Engineer: What surface of the target does this nanobody cover?

Analyst: A hydrophobic patch edged with glutamates, formed by helices and a nearby strand of FlbT, a Methylobacterium flagellar biosynthesis repressor. All structures and outcomes here are computed, not measured.

Engineer: The target sequence is: MPLRLTIKPQERLIINGAILRNGGSHTISLIVETQCQFLRESELVNESEADTPCKKICLTLQVLHLSEDPTEVTNLFFAQAVEVMRLLPSSAPFLLQIQEHLAAEQTYAAIKVGKQLMFHERDMLGSRKSSSAA

The starting nanobody, numbered sequentially rather than by an antibody scheme, is: QVQLQESGGGLVQPGGSLRLSCAASGRIFFIKEMSWFRQAPGKEREFVAVAYWSGGRTFYADSVQGRFTVSRDDAKNTVYLQMNSLKPEDTAVYYCAISFLTYSGSSNTYWGQGTQVTVSA

Modelled complex:
């Protein structure tokens, strides 16, 4: 089925390695008539923001999703996952779900679990400090 | 906006050694391969060695196997070529090349400007 993209003014997306921006003042609609991989800017983890192990996994998953030949990026993910499990053992269920999605070639679903992992990491690090309000 | 900076070439006697370096800079997500090629006057550019990211794998042209060693320092995005037991036949301009991914998933190959290695008999 063709992919329909609705793009708001100034919204950016990455499609097949190119970065596109709607430079106009109106929302536009595009039909992508062939297979593509894409992400909107709102879905991205920026390289400058990837300052924790789980955010780096998110960055790796988005590059993996956008890449036409993901083999070496997949190997990078596994190396990062080993380190994340060492630092944060509670990450294991998330990393297993990500692995399952990657094995099924469902890279967008893997990205979604990666964001859940990133939020889990933030919550676990925040909860390590004593709560004053309880 | 990736740049490659080669260094370490020069004049050496037969049987001598040189170490070449090539440092990559710019917005690079991940370097898949770092390679060395060479071109002697009047000849086509030929493969010398490659260092892959995965598994620390390396591969060499038959003409340099056992004499040259390629290695990479991923923290510095730098590839090295240790050249031992140099022969006059090794005289060439040596080029580094990288194959890398951008943050948007594009795969690119960039070439250095080259560094001269001369083995005088």
């Amino acid at each position: 089925m063709p992919l329909r993209l609705t793009i708001k003014p100034q919204e950016r997306l990455i499609i097949n390695g190119a970065i596109l921006r709607n430079g106009g003042s109106h929302t536009i609609s595009l039909i992508v008539e062939t297979q593509c991989q894409f992400l909107r800017e709102s879905e991205l983890v920026n390289e400058s923001e990837a300052d924790t192990p789980c955010k780096k996994i998110c960055l790796t998953l988005q590059v993996l999703h956008l890449s036409e030949d993901p083999t070496e990026v997949t190997n990078l993910f596994f190396a990062q996952a080993v380190e994340v499990m060492r630092l944060l053992p509670s990450s294991a269920p998330f990393l297993l779900q990500i692995q399952e999605h990657l094995a099924a070639e469902q890279t967008y679903a893997a990205i979604k679990v990666g964001k859940q992992l990133m939020f889990h990491e933030r919550d676990m690090l925040g909860s390590r400090k004593s709560s004053s309000a309880a | 906006q990736v740049q490659l900076q080669e260094s370490g070439g020069g004049l050496v006697q037969p049987g001598g050694s040189l170490r070449l370096s090539c440092a990559a800079s710019g917005r690079i997500f991940f370097i898949k391969e770092m390679s060395w090629f060479r071109q002697a006057p009047g000849k086509e550019r030929e493969f010398v060695a490659v260092a892959y990211w995965s598994g620390g794998r390396t591969f060499y042209a038959d003409s340099v196997q056992g004499r040259f060693t390629v290695s990479r320092d991923d923290a510095k995005n730098t590839v090295y070529l240790q050249m031992n037991s140099l022969k006059p036949e090794d005289t060439a301009v040596y080029y580094c090349a990288i194959s890398f991914l951008t943050y948007s998933g594009s795969s690119n190959t960039y070439w250095g400007q080259g560094t001269q290695v001369t083995v005088s008999a």

Where do they meet?

Analyst: In CDR1, Arg27 forms a salt bridge with target Glu47, Phe29 lies against target Leu59, Thr60, Val63 and Leu76, and Phe30 and Lys32 meet target Glu72. CDR2's Trp53 covers target Asn75 and Leu76. In CDR3, Tyr103 rests on target Glu47 and Leu59, and Ser104 on target Ile14.

Engineer: Verdict on F30K/Y103K/S104F?

Analyst: Strongly detrimental, as predicted, with no reliable pose. Lysines replace two rings resting on target Leu76 and Leu59, and charge probably suits those leucines poorly.

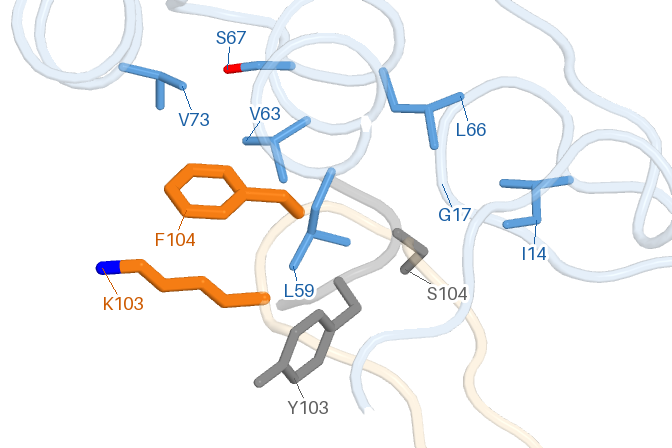
S104F and Y103K, old side chains gray and new orange, with target residues including Ile14 and Leu59 in blue. Here and below, any dashes link polar atoms that lie close in one sampled model; a bond that most other predictions lack is treated as absent in the text.

Engineer: In the model, does F30Y/W53I/Y103R tighten or loosen the complex?

Analyst: It loosens it greatly, leaving the placement uncertain. Losing the rings at binder positions 53 and 103 may cost packing, though no mutation is isolated.

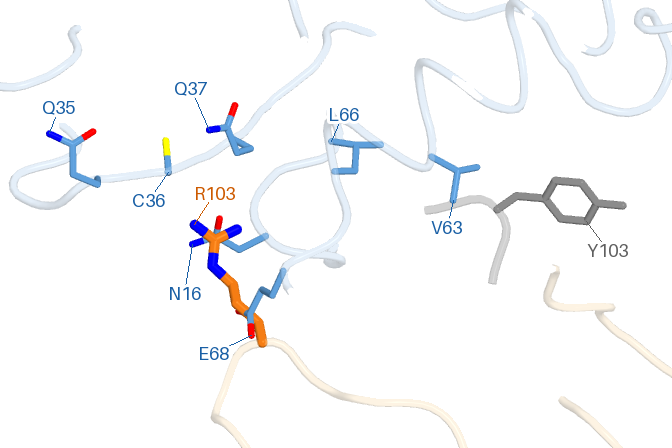
Y103R overlaid on the parent pose, with target Val63, Leu66 and Glu68.

Engineer: Any binding penalty from F29H/S104H?

Analyst: Yes, a large predicted penalty, and no dependable pose. Histidine is plausibly too polar to replace binder Phe29 among target Leu59, Val63 and Leu76.

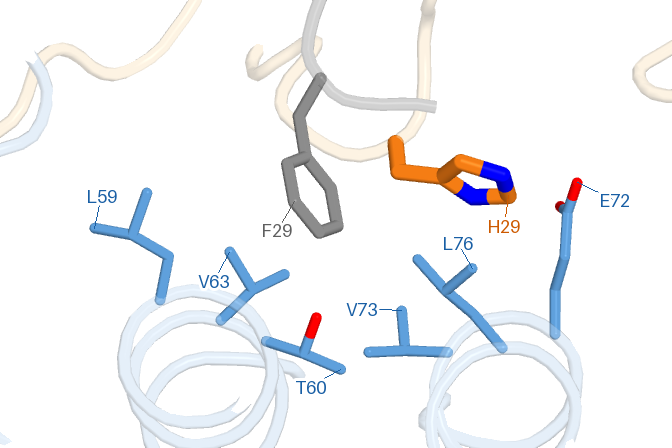
F29H with target Leu59, Val63 and Leu76.

Engineer: Does F29L/Y103S/S104N do anything to binding at all?

Analyst: Yes, it sharply weakens predicted binding, and the new contacts are unclear. Binder position 29 stays hydrophobic, but both it and position 103 shrink, perhaps uncovering target Leu59.

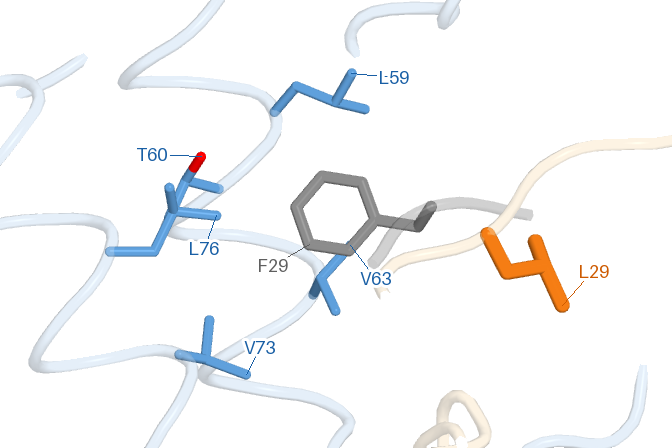
F29L overlaid on the parent pose, with target Leu59, Thr60 and Val63.

Engineer: Does R27N/F30L/G105S hurt binding?

Analyst: Yes, badly, in a prediction that settles on no pose. Neutral asparagine cannot keep the salt bridge to target Glu47, and leucine may cover target Glu72 and Leu76 less well than phenylalanine.

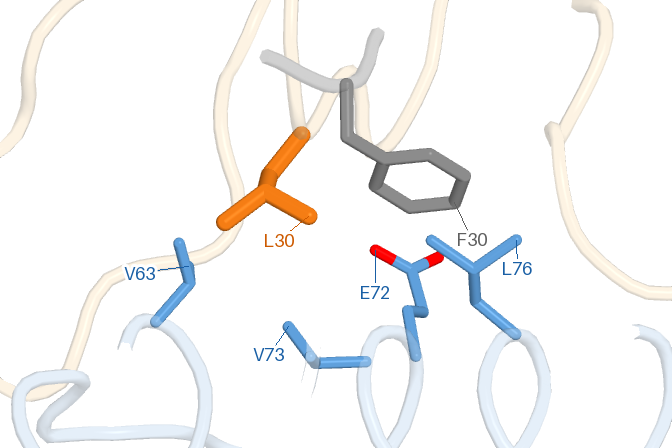
F30L overlaid on the parent pose, with target Glu72 and Leu76.

Engineer: T102S/Y103W would impair recognition of the target. True?

Analyst: True, predicted recognition suffers severely, with no trustworthy pose. Binder Thr102 only grazes target Val63, so I suspect tryptophan fits poorly where tyrosine sits.

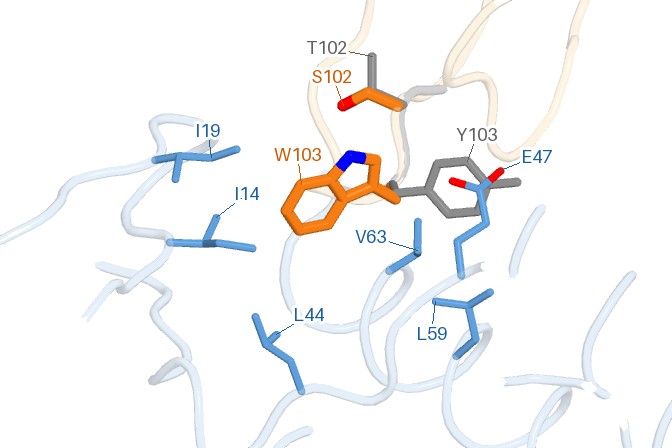
Y103W and T102S with target Glu47, Leu59 and Val63.

Engineer: Verdict on R27N/Y103K/S106Q?

Analyst: Highly detrimental in the model, which cannot place the binder. The mutations replace both partners of target Glu47, plus the serine that hydrogen-bonds to target Gly17's backbone. Any could matter.

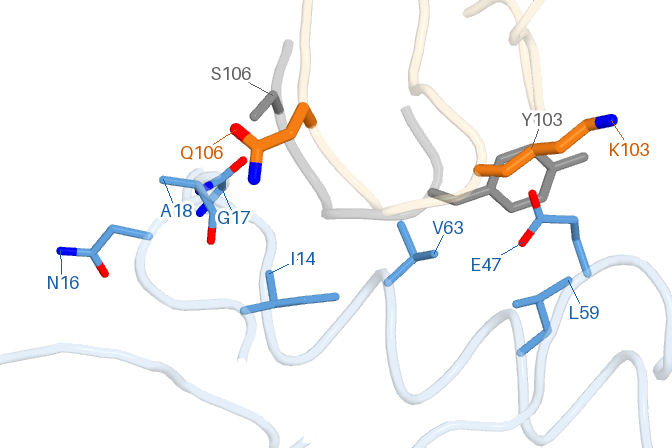
Y103K and S106Q overlaid on the parent pose, with target Gly17, Glu47 and Leu59.

Engineer: Does F29V/Y103W tighten or loosen the modelled complex?

Analyst: It loosens it drastically, and no clear arrangement emerges. Valine probably cannot span target Leu59 to Leu76 as phenylalanine does, and tryptophan is again suspect.

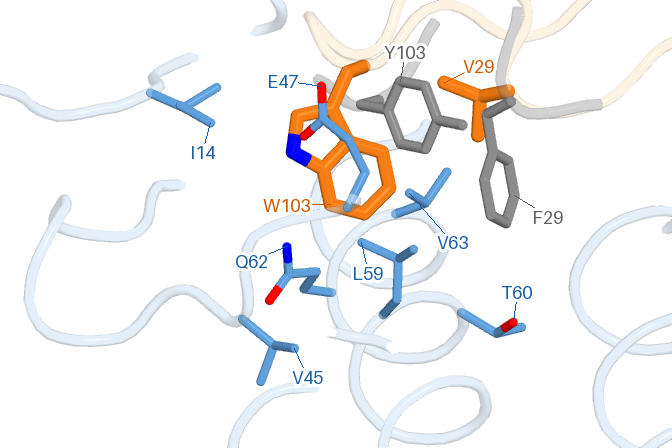
Y103W and F29V overlaid on the parent pose, with target Glu47, Leu59 and Val63.

Engineer: Any penalty from L101G/S106N?

Analyst: Yes, a heavy one is predicted, with the pose unresolved. Binder Leu101 only brushes the target, but glycine may make CDR3 too flexible, and asparagine may disturb the bond to target Gly17.

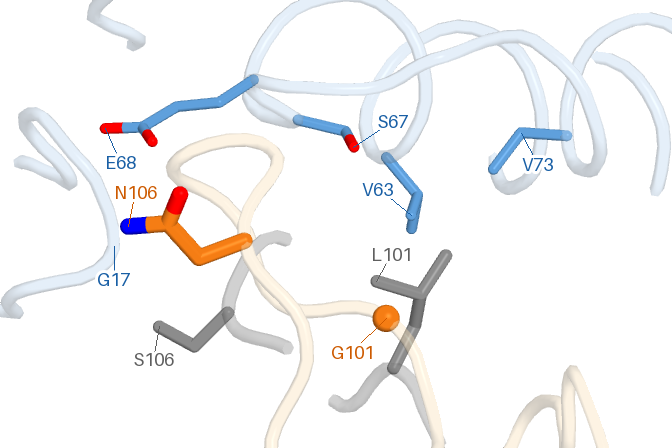
L101G and S106N overlaid on the parent pose, with target Gly17, Val63 and Ser67.

Engineer: Does F30Y/S54A/S104L do anything to binding?

Analyst: Yes, it strengthens predicted binding and becomes the parent sequence. Where serine meets only target Ile14, leucine also reaches target Ile19 and Leu44, a hydrophobic match that plausibly helps. Binder Tyr103 gains a backbone hydrogen bond to target Gln62. Meanwhile, binder Tyr30 keeps target Glu72 but leaves Leu76, binder Ala54 makes little contact, and binder Lys32 and Trp53 disengage.

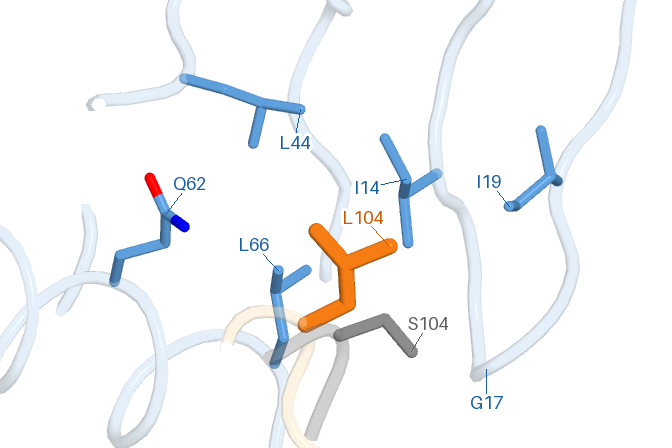
S104L with target Ile14, Ile19 and Leu44.

Engineer: Does K32R/R57S hurt binding?

Analyst: Yes, predicted binding falls steeply, without a credible pose. Neither position contacts the target steadily in the parent sequence, so contacts don't explain it.

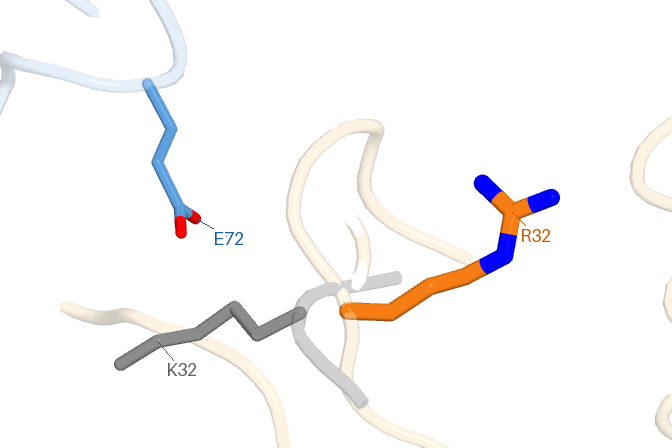
K32R overlaid on the parent pose, with target Glu72.

Engineer: R27S/Y30G/L104S would impair recognition. True?

Analyst: True, and greatly, with no firm pose predicted. Small residues replace those reaching target Glu47, Glu72 and the Ile14 cluster, probably weakening three anchors together.

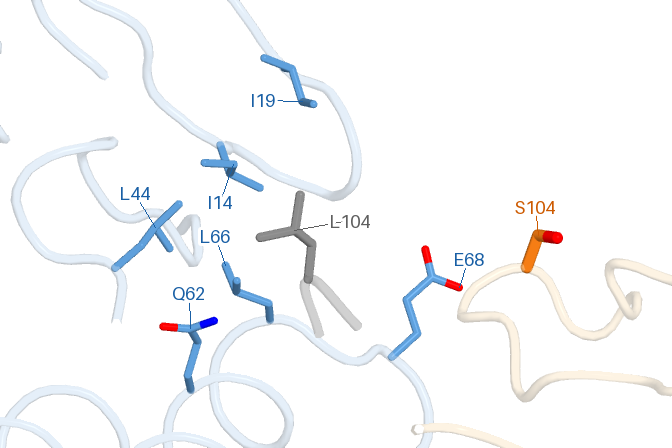
L104S overlaid on the parent pose, with target Ile14, Ile19 and Leu44.

Engineer: Verdict on R27Y/L101F/Y103R?

Analyst: Detrimental in the prediction, and the binder docks differently. Its position 27 trades the salt bridge for packing against target Arg12, Ile19 and Glu41, while its Arg103 abandons the tyrosine's contacts and skims target Glu68. Binder Phe101 gains packing on target Val63, Ser67 and Val73, apparently too little to compensate.

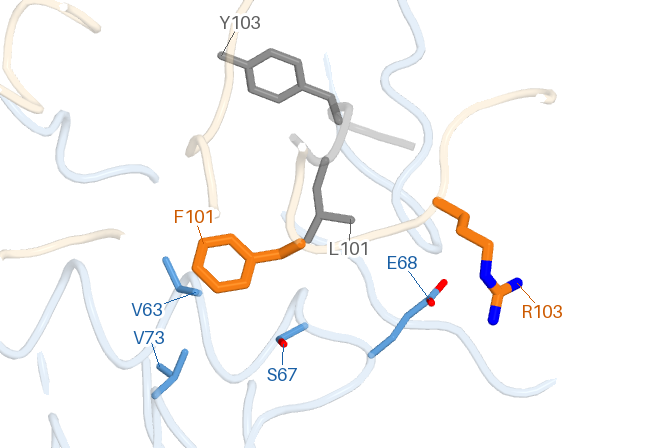
Y103R and L101F, the old binder overlaid on the new pose, with target Val63, Glu68 and Val73.

Engineer: Does F29M/K32R/L101Y tighten or loosen the modelled complex?

Analyst: It loosens it, and the pose shifts. Binder Tyr101 hydrogen-bonds to target Asp69's backbone, binder Tyr30 moves from target Glu72 to Leu59 and Thr60, and binder Arg32 hardly engages. Methionine leaves the phenylalanine's hydrophobic seat, which may outweigh the new bonds.

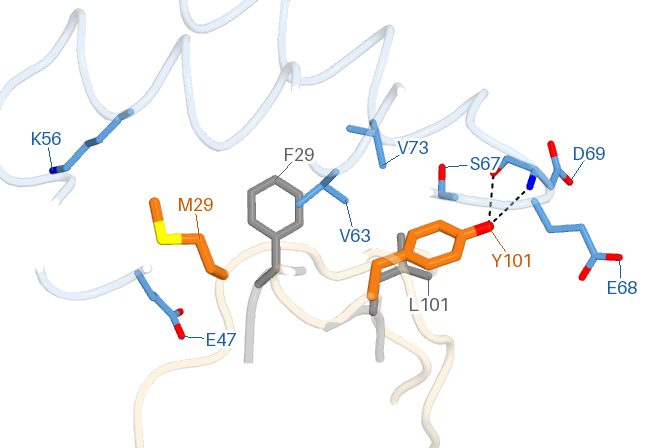
F29M and L101Y with target Glu47, Val63 and Asp69.

Engineer: Any penalty from Y103I/L104H/G105T?

Analyst: Yes, a large computed penalty, with uncertain docking. The ring against target Leu59 goes, polar histidine replaces the leucine at target Ile14, and threonine may crowd the loop.

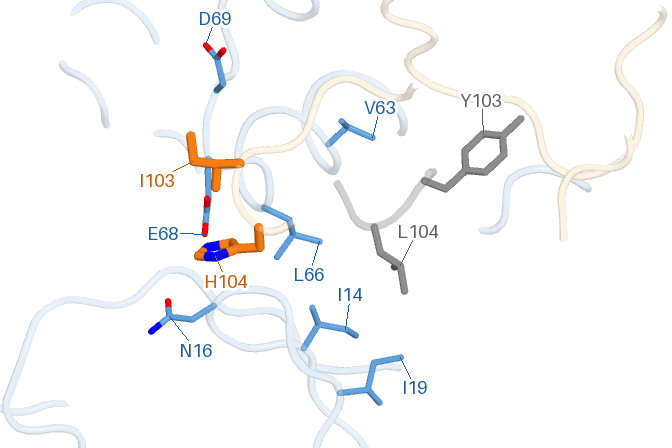
Y103I and L104H overlaid on the parent pose, with target Ile14, Ile19 and Val63.

Engineer: Does K32R/W53R do anything to binding?

Analyst: Yes, it strengthens modelled binding and becomes the parent sequence. Neither position has a steady contact beforehand. Binder Arg32 now lies against target Glu72, a complementary charge, while binder Arg53 stays free. Earlier variants containing K32R fare worse, so its companions seem to matter.

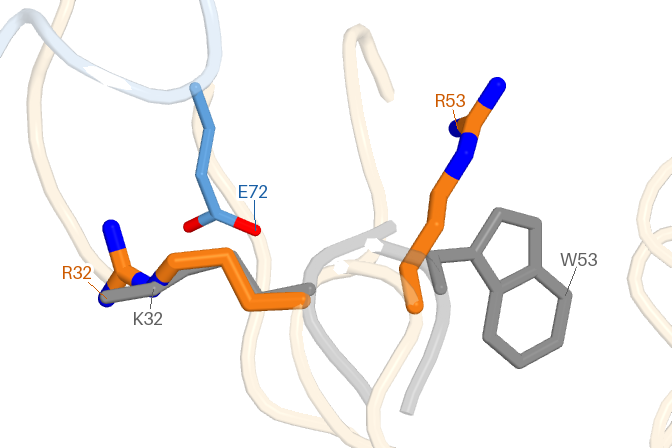
K32R and W53R with target Glu72.

Engineer: Does Y30F/R32K/L104S hurt binding?

Analyst: Yes, it hurts predicted binding. Phenylalanine still packs but lacks the hydroxyl with which the current parent's Tyr30 bonds to target Glu72, and lysine only grazes that glutamate. Serine gives up the packing on target Ile14, Ile19 and Leu44. Binder Ala54's packing and the backbone bond to target Gln62 also disappear.

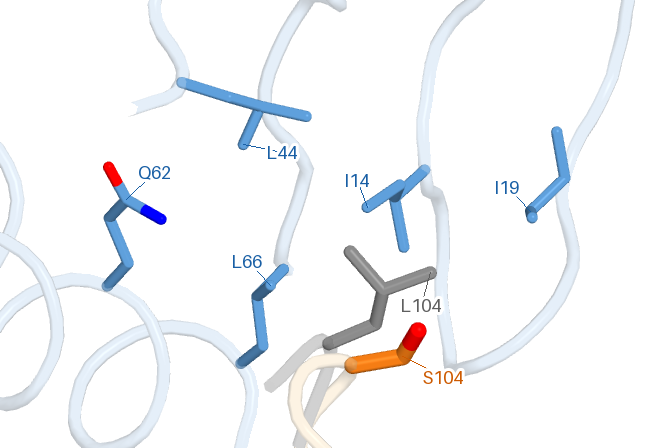
L104S with target Ile14, Ile19 and Leu44.

Engineer: R57S/S107D/N108L would impair recognition. True?

Analyst: Not true; predicted recognition improves, and these mutations are kept. None of these positions holds a steady contact before or after, and binder Arg32 loses its packing on target Glu72, so the contacts leave the gain unexplained.

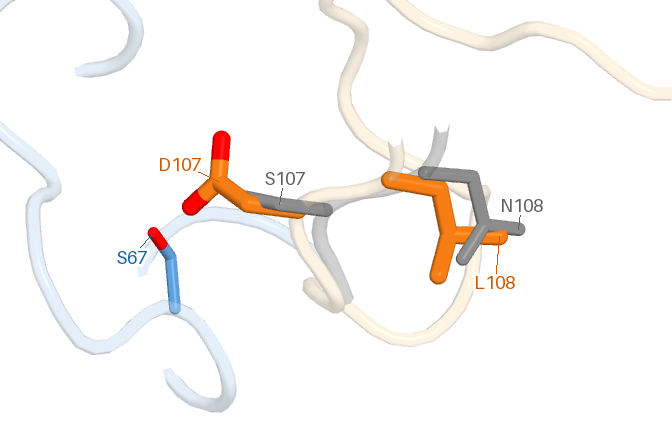
S107D and N108L with target Ser67.

Engineer: Which design is best overall?

Analyst: That variant, carrying F30Y/K32R/W53R/S54A/R57S/S104L/S107D/N108L. It is predicted to be far better than the start, with a confidently modelled interface. Its sequence is: QVQLQESGGGLVQPGGSLRLSCAASGRIFYIREMSWFRQAPGKEREFVAVAYRAGGSTFYADSVQGRFTVSRDDAKNTVYLQMNSLKPEDTAVYYCAISFLTYLGSDLTYWGQGTQVTVSA

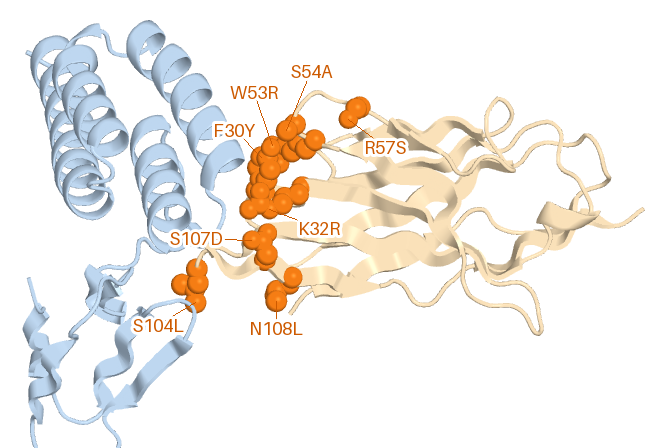
The final complex, target pale blue and binder pale orange, with side chains that differ from the start as orange spheres.

Engineer: What does this target want from a binder?

Analyst: The predictions favor hydrophobic packing flanked by partners for the glutamates, although no mutation appears alone, so individual roles are inferred. Aromatic binder Phe29 covers target Thr60, Val63 and Leu76. Binder Tyr103 rests on target Glu47 and Leu59, with a backbone bond to target Gln62, and aliphatic binder Leu104 meets target Ile14, Ile19 and Leu44.

Around them, binder Arg27 and Arg32 form salt bridges with target Glu47 and Glu72, respectively, and the latter arginine also bonds to target Asp69's backbone. Target Glu72 additionally takes a hydrogen bond from binder Tyr30 and packing from binder Ala54.

Every variant replacing binder Arg27, Phe29 or Tyr103 fares worse. The predictions therefore favor keeping those, avoiding small or polar side chains at binder position 104, and not trading these anchors for extra contacts at position 101.